# A nanobody against an Hsp20/alpha crystallin family protein

The surface covered by this nanobody combined a helical stretch and loop near the start of the target chain with a group of strands, where aromatic side chains lay among acidic and basic ones. The target was an Hsp20/alpha crystallin family protein from Acidimicrobiia, possibly a single domain of it. All structures and binding outcomes described here came from computational prediction, and none was measured.

Target sequence: MSTSNEDVTRATAATEAEMAPQPVPINVYEASEALVVVAPLPAVTAADVQVEVHAGPPATLRFWAHVRSSGNRQYLVHEWEYGGYERQFELPDGFGGAVEATLNNGQLVVRVLRGEPVDATVTPS

Starting nanobody (VHH) sequence: QVQLVESGGGLVQAGDSLRLSCAASGRTLSPYALGWFRQAPGKERERVASIYTITGDTDYADSVKGRFTISRDNAKRTLYLQMNTLKPEDTAVYYCAAVITYYLTYWGQGTQVTVSS

Folding the sequences together gives this model.
């Protein structure tokens, strides 16, 4: 068995994956004055999260979070990663004039208000 | 589109210090993380050091802990790697990287570091 490129290739890919945030699922719906985006962000506080509207074009909503993960567990079942979370979503026409966010019990709720898109950055309350 | 350009590499003696720089130009979303990687001849690219932009947390490969320090200057859009007590085993092409999302990472073209005994 070579201690060669095959072993290093495996290690490099794992290292790069550990640095990248994981995409999280979202639910999106329209309310009367806002587009509402809901996402699970387990184990983070509001200070760990950033929410941005980018005016575009196209206008987009982006949020991401990072929480320090220092432990290595020997998992029997391992279906998700503790650490970095992210998602990006293209806004429908008519939304992006302002953005508000709350984080409660691991649920991020983002309200993207109607209006011409403007660049904005907020931290959840 | 962003471009990353590394500089500061060269030929040095074992025990010397060297400081690498990575300058960013162009437009991009705020990076989730920034890092330094290296690739020695015949080997795969490995992570050397990383910094997470929201928290400022850093992480290092075991082989460089205590010798290398990652830092950044946001005003200059520049990432640094201070490399002290260099060893021949540190000889590699060093790359900087900006991780934007799970699917998007920008890489520099690399700078050569050669450490002679």
């Amino acid at each position: 068995m070579s201690t060669s490129n095959e072993d290093v290739t495996r290690a490099t890919a794992a290292t790069e994956a550990e640095m990248a945030p994981q995409p999280v699922p979202i639910n999106v719906y329209e309310a009367s004055e806002a587009l509402v985006v809901v996402a699970p962000l387990p184990a983070v506080t509001a200070a760990d999260v950033q929410v941005e509207v980018h005016a575009g074009p196209p206008a987009t909503l982006r949020f991401w979070a990072h929480v320090r993960s220092s432990g290595n567990r020997q998992y029997l079942v391992h279906e998700w990663e503790y650490g970095g979370y992210e998602r990006q979503f293209e806004l429908p026409d008519g939304f992006g004039g302002a953005v508000e966010a709350t984080l409660n019990n691991g649920q991020l709720v983002v309200r993207v208000l109607r209006g011409e898109p403007v660049d904005a950055t907020v931290t959840p309350s | 589109q962003v471009q990353l350009v590394e500089s500061g590499g060269g030929l040095v003696q074992a025990g010397d210090s060297l400081r690498l720089s990575c300058a960013a130009s162009g437009r991009t979303l705020s990076p989730y993380a920034l890092g330094w990687f290296r690739q020695a001849p015949g080997k795969e690219r490995e992570r050397v050091a990383s910094i997470y932009t929201i928290t400022g947390d850093t992480d290092y490969a075991d082989s460089v802990k205590g010798r290398f320090t990652i830092s950044r200057d946001n005003a200059k859009r520049t990432l640094y790697l201070q490399m002290n007590t260099l060893k021949p085993e540190d000889t590699a092409v060093y790359y900087c990287a900006a991780v934007i999302t799970y699917y998007l990472t920008y890489w520099g073209q690399g700078t050569q570091v050669t450490v002679s005994s």

Residues are numbered sequentially along each chain, not by an antibody scheme. At the start, the binder's CDR1 lay against target R62, W64 and H66, and its CDR2 extended across target D48, Q50, W64, H66 and R68. CDR3 met target M19, A20, P21, P23 and R62, while the framework rested on target T15, E16 and M19. A script chose the substitutions, and each candidate was made from and compared with the best design so far, called the working design.

## CDR1 beside the target helix

The complex between the target and the A33I variant was predicted to bind less tightly than the starting design. Binder A33, in CDR1, had only grazed target M19, and with isoleucine there no reliable binding pose emerged. A bulky, branched side chain may not have fitted the space, but without a pose the cause remained uncertain. Alanine was retained.

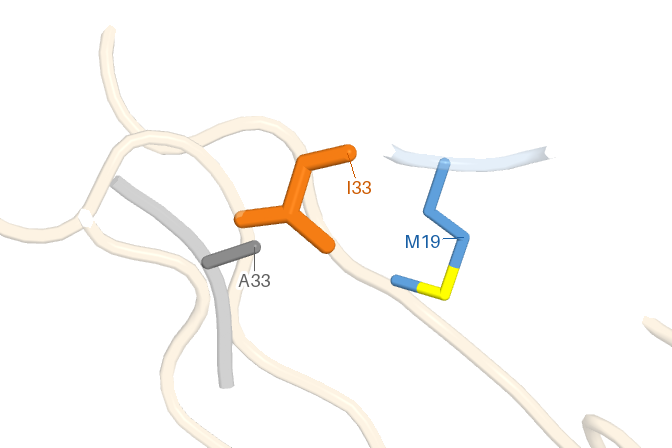
The A33I substitution beside target M19, with the old side chain in gray, the new one in orange and the target in blue. These views use one predicted model apiece and draw its polar contacts as dashes; a bond that most other predictions lack is treated as absent in the text.

## CDR2 and CDR1 across the target strands

The predicted effect of T55H on binding was favorable. In CDR2, threonine had packed against target H66, whereas histidine lay against target D48 and hydrogen-bonded to it. Binder I54 also gained contact with target A65, and framework R47 with target E18, while binder L29 left target H54. The longer imidazole side chain probably helped by offering a hydrogen-bond donor within reach of the carboxylate. This candidate became the working design.

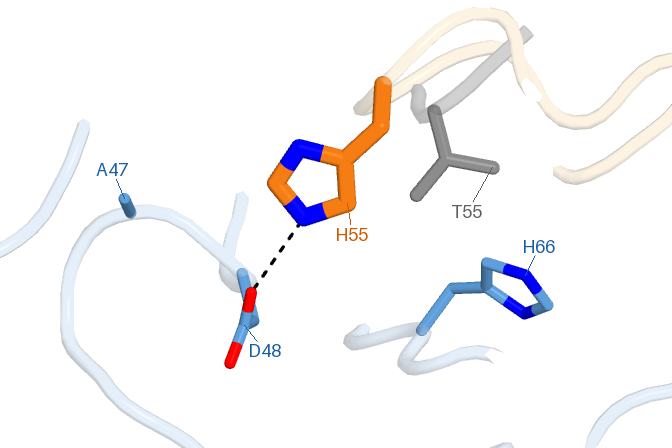
The T55H substitution with target A47, D48 and H66.

I54M, applied to this binder, yielded a tighter predicted binder of the target. Both side chains at this CDR2 position packed against target D48, V49, Q50, W64 and A65, so the partners alone did not explain the gain. Methionine, flexible and unbranched, may have followed that surface more comfortably. In CDR1, L29 gained contact with target H54 and R62, and Y32 with target A20, while S30 lost a hydrogen bond to target E52. I54M was carried forward alongside T55H.

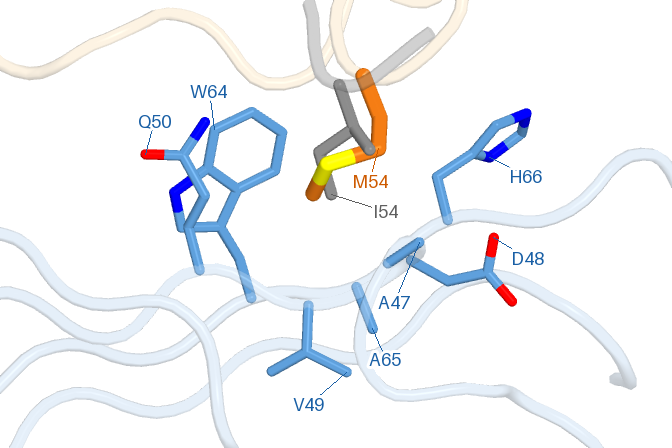
The I54M substitution with target A47, D48, V49, Q50, W64, A65 and H66.

Y52F left predicted binding essentially where it was. Phenylalanine preserved this CDR2 residue's packing on target H66 and also touched target M19, as did binder A33. The tyrosine hydroxyl therefore appeared dispensable when the ring remained. The working design kept tyrosine.

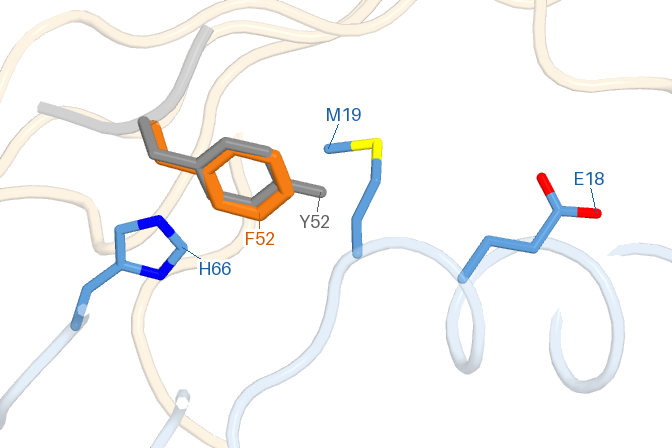
The Y52F substitution with target E18, M19 and H66.

With S30T, affinity for the target was expected to stay about the same. This CDR1 residue hydrogen-bonded to target R62 through its backbone, which either side chain allowed. Threonine added packing on target W64, and binder A33 met target M19, but neither brought an evident benefit. Serine stayed.

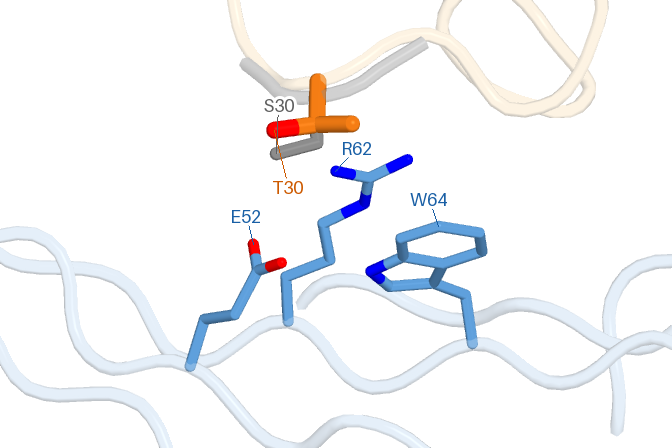
The S30T substitution with target E52, R62 and W64.

## CDR3 at target E86 and CDR2 at target H66

The T101S variant was modelled to form a tighter complex than the working design. Serine, like threonine, packed against target E86 from CDR3. Nearby, binder Y103 gained contact with target P23, although binder Y32 left target A20 and binder M54 left target Q50. Removing a methyl group while keeping the hydroxyl may have let the loop settle more closely. T101S joined T55H and I54M in the working design.

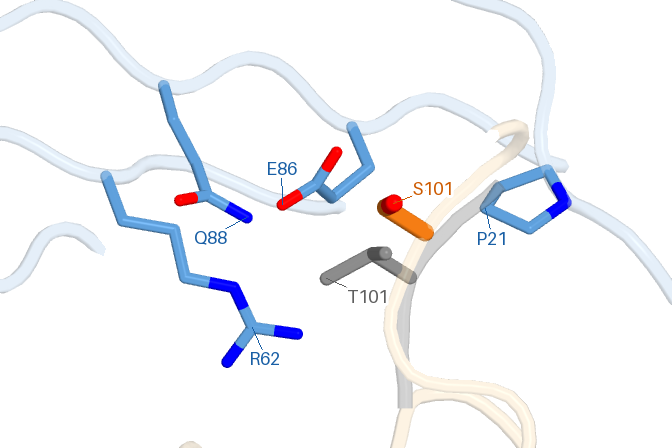
The T101S substitution with target P21, R62, E86 and Q88.

The computed effect of Y52G on binding was detrimental. The tyrosine ring had rested on target H66, and glycine made no lasting contact with the target. Binder M54 also exchanged target A65 for target Q50. Removing the ring probably left a gap and may have loosened CDR2, and the substitution was dropped.

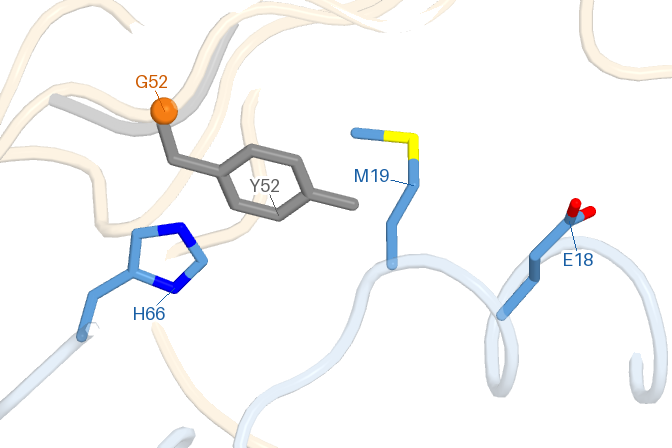
The Y52G substitution with target E18, M19 and H66.

D57T yielded a binder predicted to be roughly equivalent to the working design. The CDR2 aspartate had hydrogen-bonded to target H66 and packed on target R68, and threonine kept only the packing. Binder Y32 lost its contact with target W64 and its hydrogen bond to target H66, while binder H55 gained target V67 and R68, and framework R47 met target E18. These changes may have offset one another. Aspartate was retained.

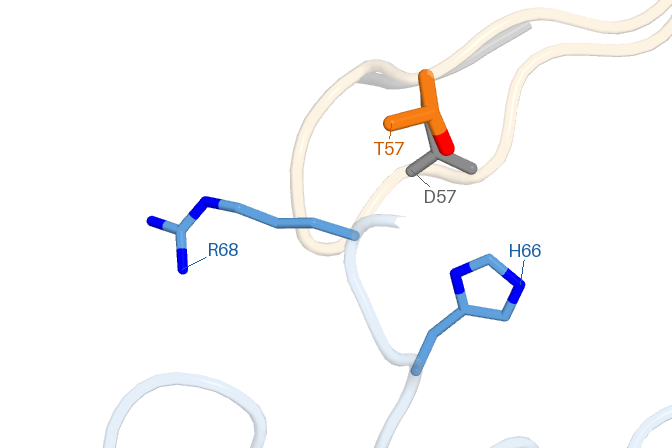
The D57T substitution with target H66 and R68.

S101D pushed predicted binding downward. Aspartate still packed on target E86 and added a hydrogen bond to target Q88, but it placed a negative charge close to that of E86. Binder Y103 lost target P23, while binder Y32 and M54 regained target A20 and Q50, respectively. Repulsion between the carboxylates plausibly outweighed the new bond, and serine remained.

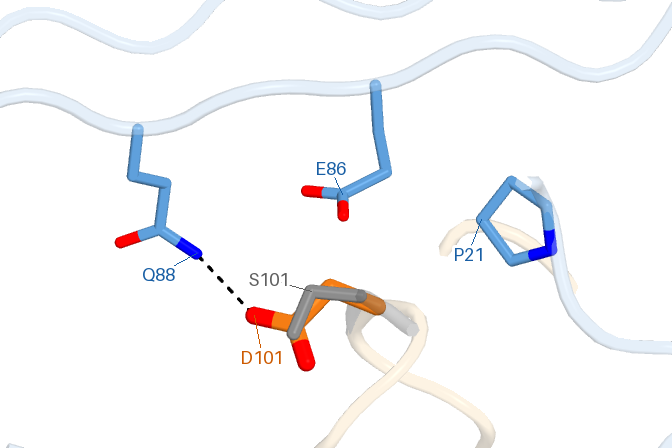
The S101D substitution with target P21, E86 and Q88.

With Y52S, affinity was predicted to fall sharply. Serine replaced the ring's packing on target H66 with a hydrogen bond, and binder Y32 lost its own hydrogen bond to that histidine. Together with the phenylalanine and glycine variants, this suggested that the position needed aromatic bulk more than a polar partner. The contacts did not establish why serine fared worse than glycine. Tyrosine was kept.

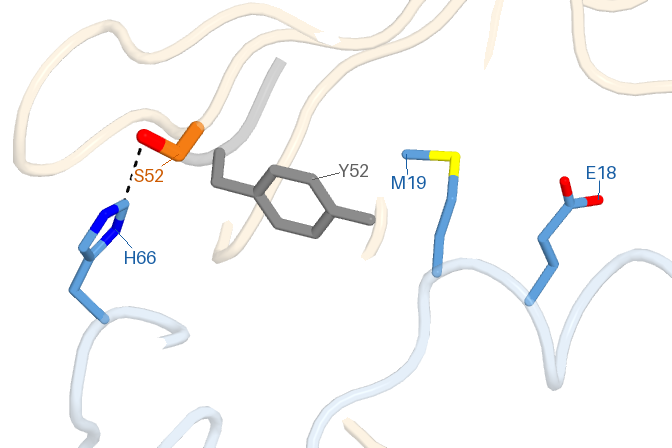
The Y52S substitution with target E18, M19 and H66.

The D57A variant was predicted to bind about as tightly as the working design. Alanine gave up the hydrogen bond to target H66 and only brushed target R68, which binder H55 now packed against. Binder Y32 again lost its W64 packing and H66 hydrogen bond on the target, and binder V99 left target A20. The carboxylate apparently contributed little net benefit, but alanine offered no advantage and was not adopted.

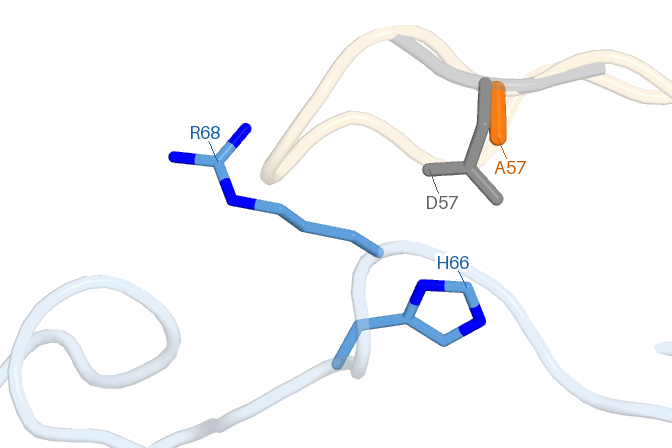
The D57A substitution with target H66 and R68.

The modelled effect of D57G was neutral. Glycine had no persistent contact with the target, binder H55 lay against target V67 and R68, and binder Y32 lost the same interactions as before. Tolerance of threonine, alanine and glycine suggested that position 57 carried little of the interface, perhaps because H55 could cover target R68 in its place. The working design was unchanged.

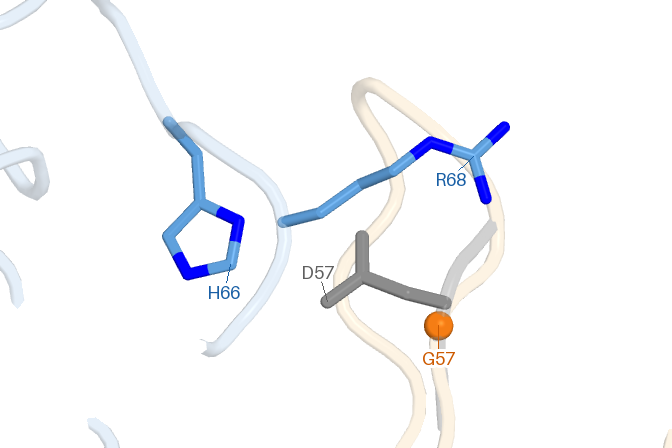
The D57G substitution with target H66 and R68.

## The loops around target W64, P23 and R62

T53M gave a binder with about the same predicted affinity as the working design. Threonine at this CDR2 position had made only glancing contact with target W64, and methionine did no more. The extra length apparently found no surface to cover, and threonine stayed.

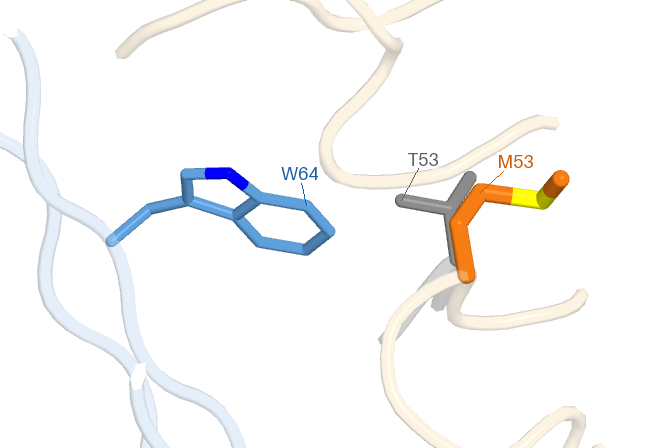
The T53M substitution beside target W64.

Y102F moved predicted binding in neither direction. Both CDR3 rings packed against target P23, and contacts elsewhere were unchanged. Proline rings commonly stack against aromatic faces, an interaction that would not require the hydroxyl. Tyrosine was retained.

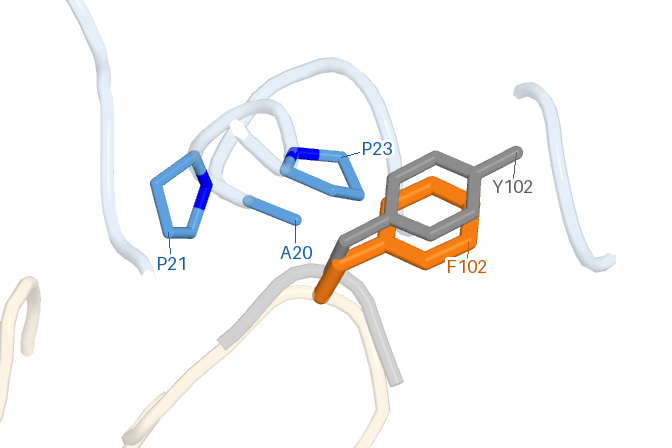
The Y102F substitution with target A20, P21 and P23.

With M54V, a large drop in affinity was expected. Methionine had spanned target D48, V49, W64 and A65, but valine reached only D48. Binder D57 lost its hydrogen bond to target H66, and binder V99 and Y103 left target A20 and P23. New contacts from binder S30 to target E52 and W64, and a backbone hydrogen bond from binder Y102 to target E86, did not compensate. Valine was probably too short for this patch, and methionine was kept.

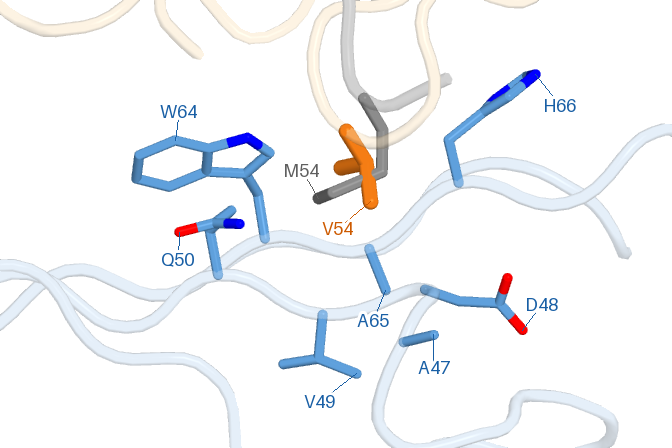
The M54V substitution with target A47, D48, V49, Q50, W64, A65 and H66.

The I100K variant was predicted to bind far less tightly than the working design. The backbone hydrogen bond from this CDR3 position to target R62 survived, but binder L29 lost its packing on R62 and binder Y103 left target P23. Lysine may have brought an unwelcome positive charge near the arginine, or isoleucine may have supported the loop's shape. The contacts did not distinguish these explanations, and isoleucine remained.

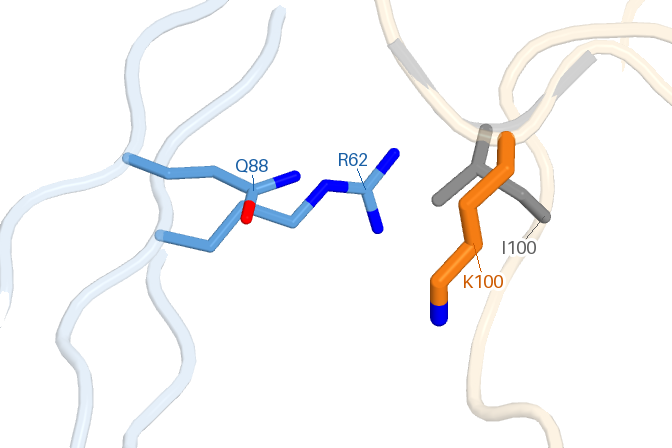
The I100K substitution with target R62 and Q88.

The predicted effect of M54I, which restored the original residue, was strongly detrimental. Isoleucine still packed on target D48, W64 and A65 but touched target Q50 in place of V49. Binder L29 lost target R62, and binder S30 gained a hydrogen bond to target E52. Such modest shifts did not fully explain the loss. Since valine and isoleucine both branch next to the backbone, the site probably suited methionine's unbranched shape as well as its length. Methionine stayed.

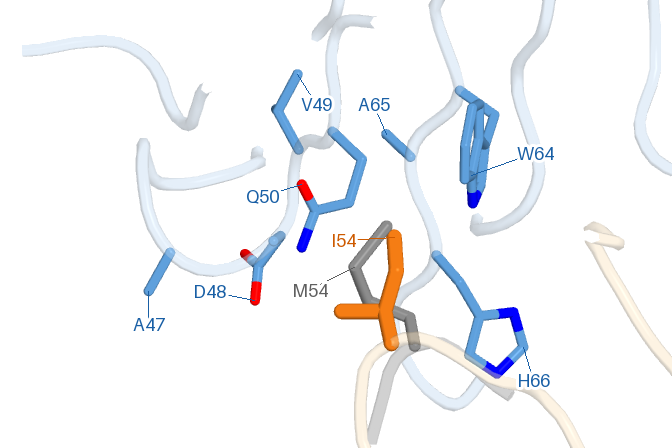
The M54I substitution with target A47, D48, V49, Q50, W64, A65 and H66.

## The assembled interface

The best design overall carried I54M, T55H and T101S. It was predicted to bind far better than the starting nanobody, although confidence in its modelled interface was only moderate.

Final nanobody sequence: QVQLVESGGGLVQAGDSLRLSCAASGRTLSPYALGWFRQAPGKERERVASIYTMHGDTDYADSVKGRFTISRDNAKRTLYLQMNTLKPEDTAVYYCAAVISYYLTYWGQGTQVTVSS

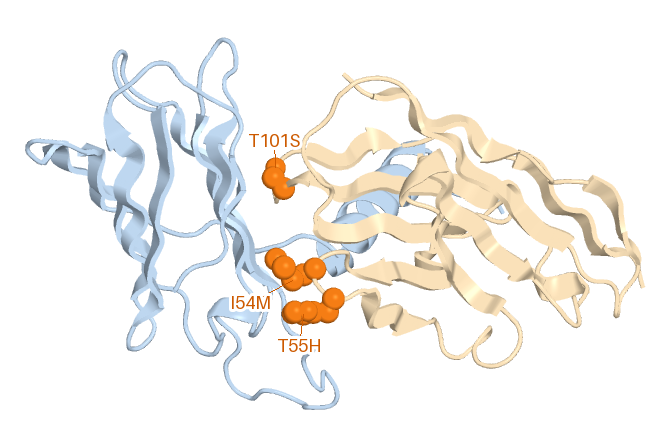
The whole final complex, with the target in pale blue, the binder in pale orange and the side chains that differ from the start as orange spheres.

The predictions placed much of the target's selectivity on CDR2. They favored an aromatic ring at binder position 52 against target H66, a long, unbranched methionine at 54 across target D48, V49, W64 and A65, and a histidine at 55 able to hydrogen-bond to target D48. In CDR3 they favored isoleucine over lysine at 100 and a small, uncharged serine at 101 beside target E86, with either tyrosine or phenylalanine at 102 against target P23. Binder Y32 and the framework contacts along the target helix also formed part of the interface, but their preferences went untested.

Binder positions 30, 53 and 57 tolerated the substitutions tried without a predicted gain. The predictions argued against isoleucine in place of the small alanine at 33, loss of the ring at 52, valine or isoleucine at 54, a positive charge at 100 and a negative charge at 101. At positions 52 and 101, an added hydrogen bond was not predicted to make up for lost packing or for like charges set side by side.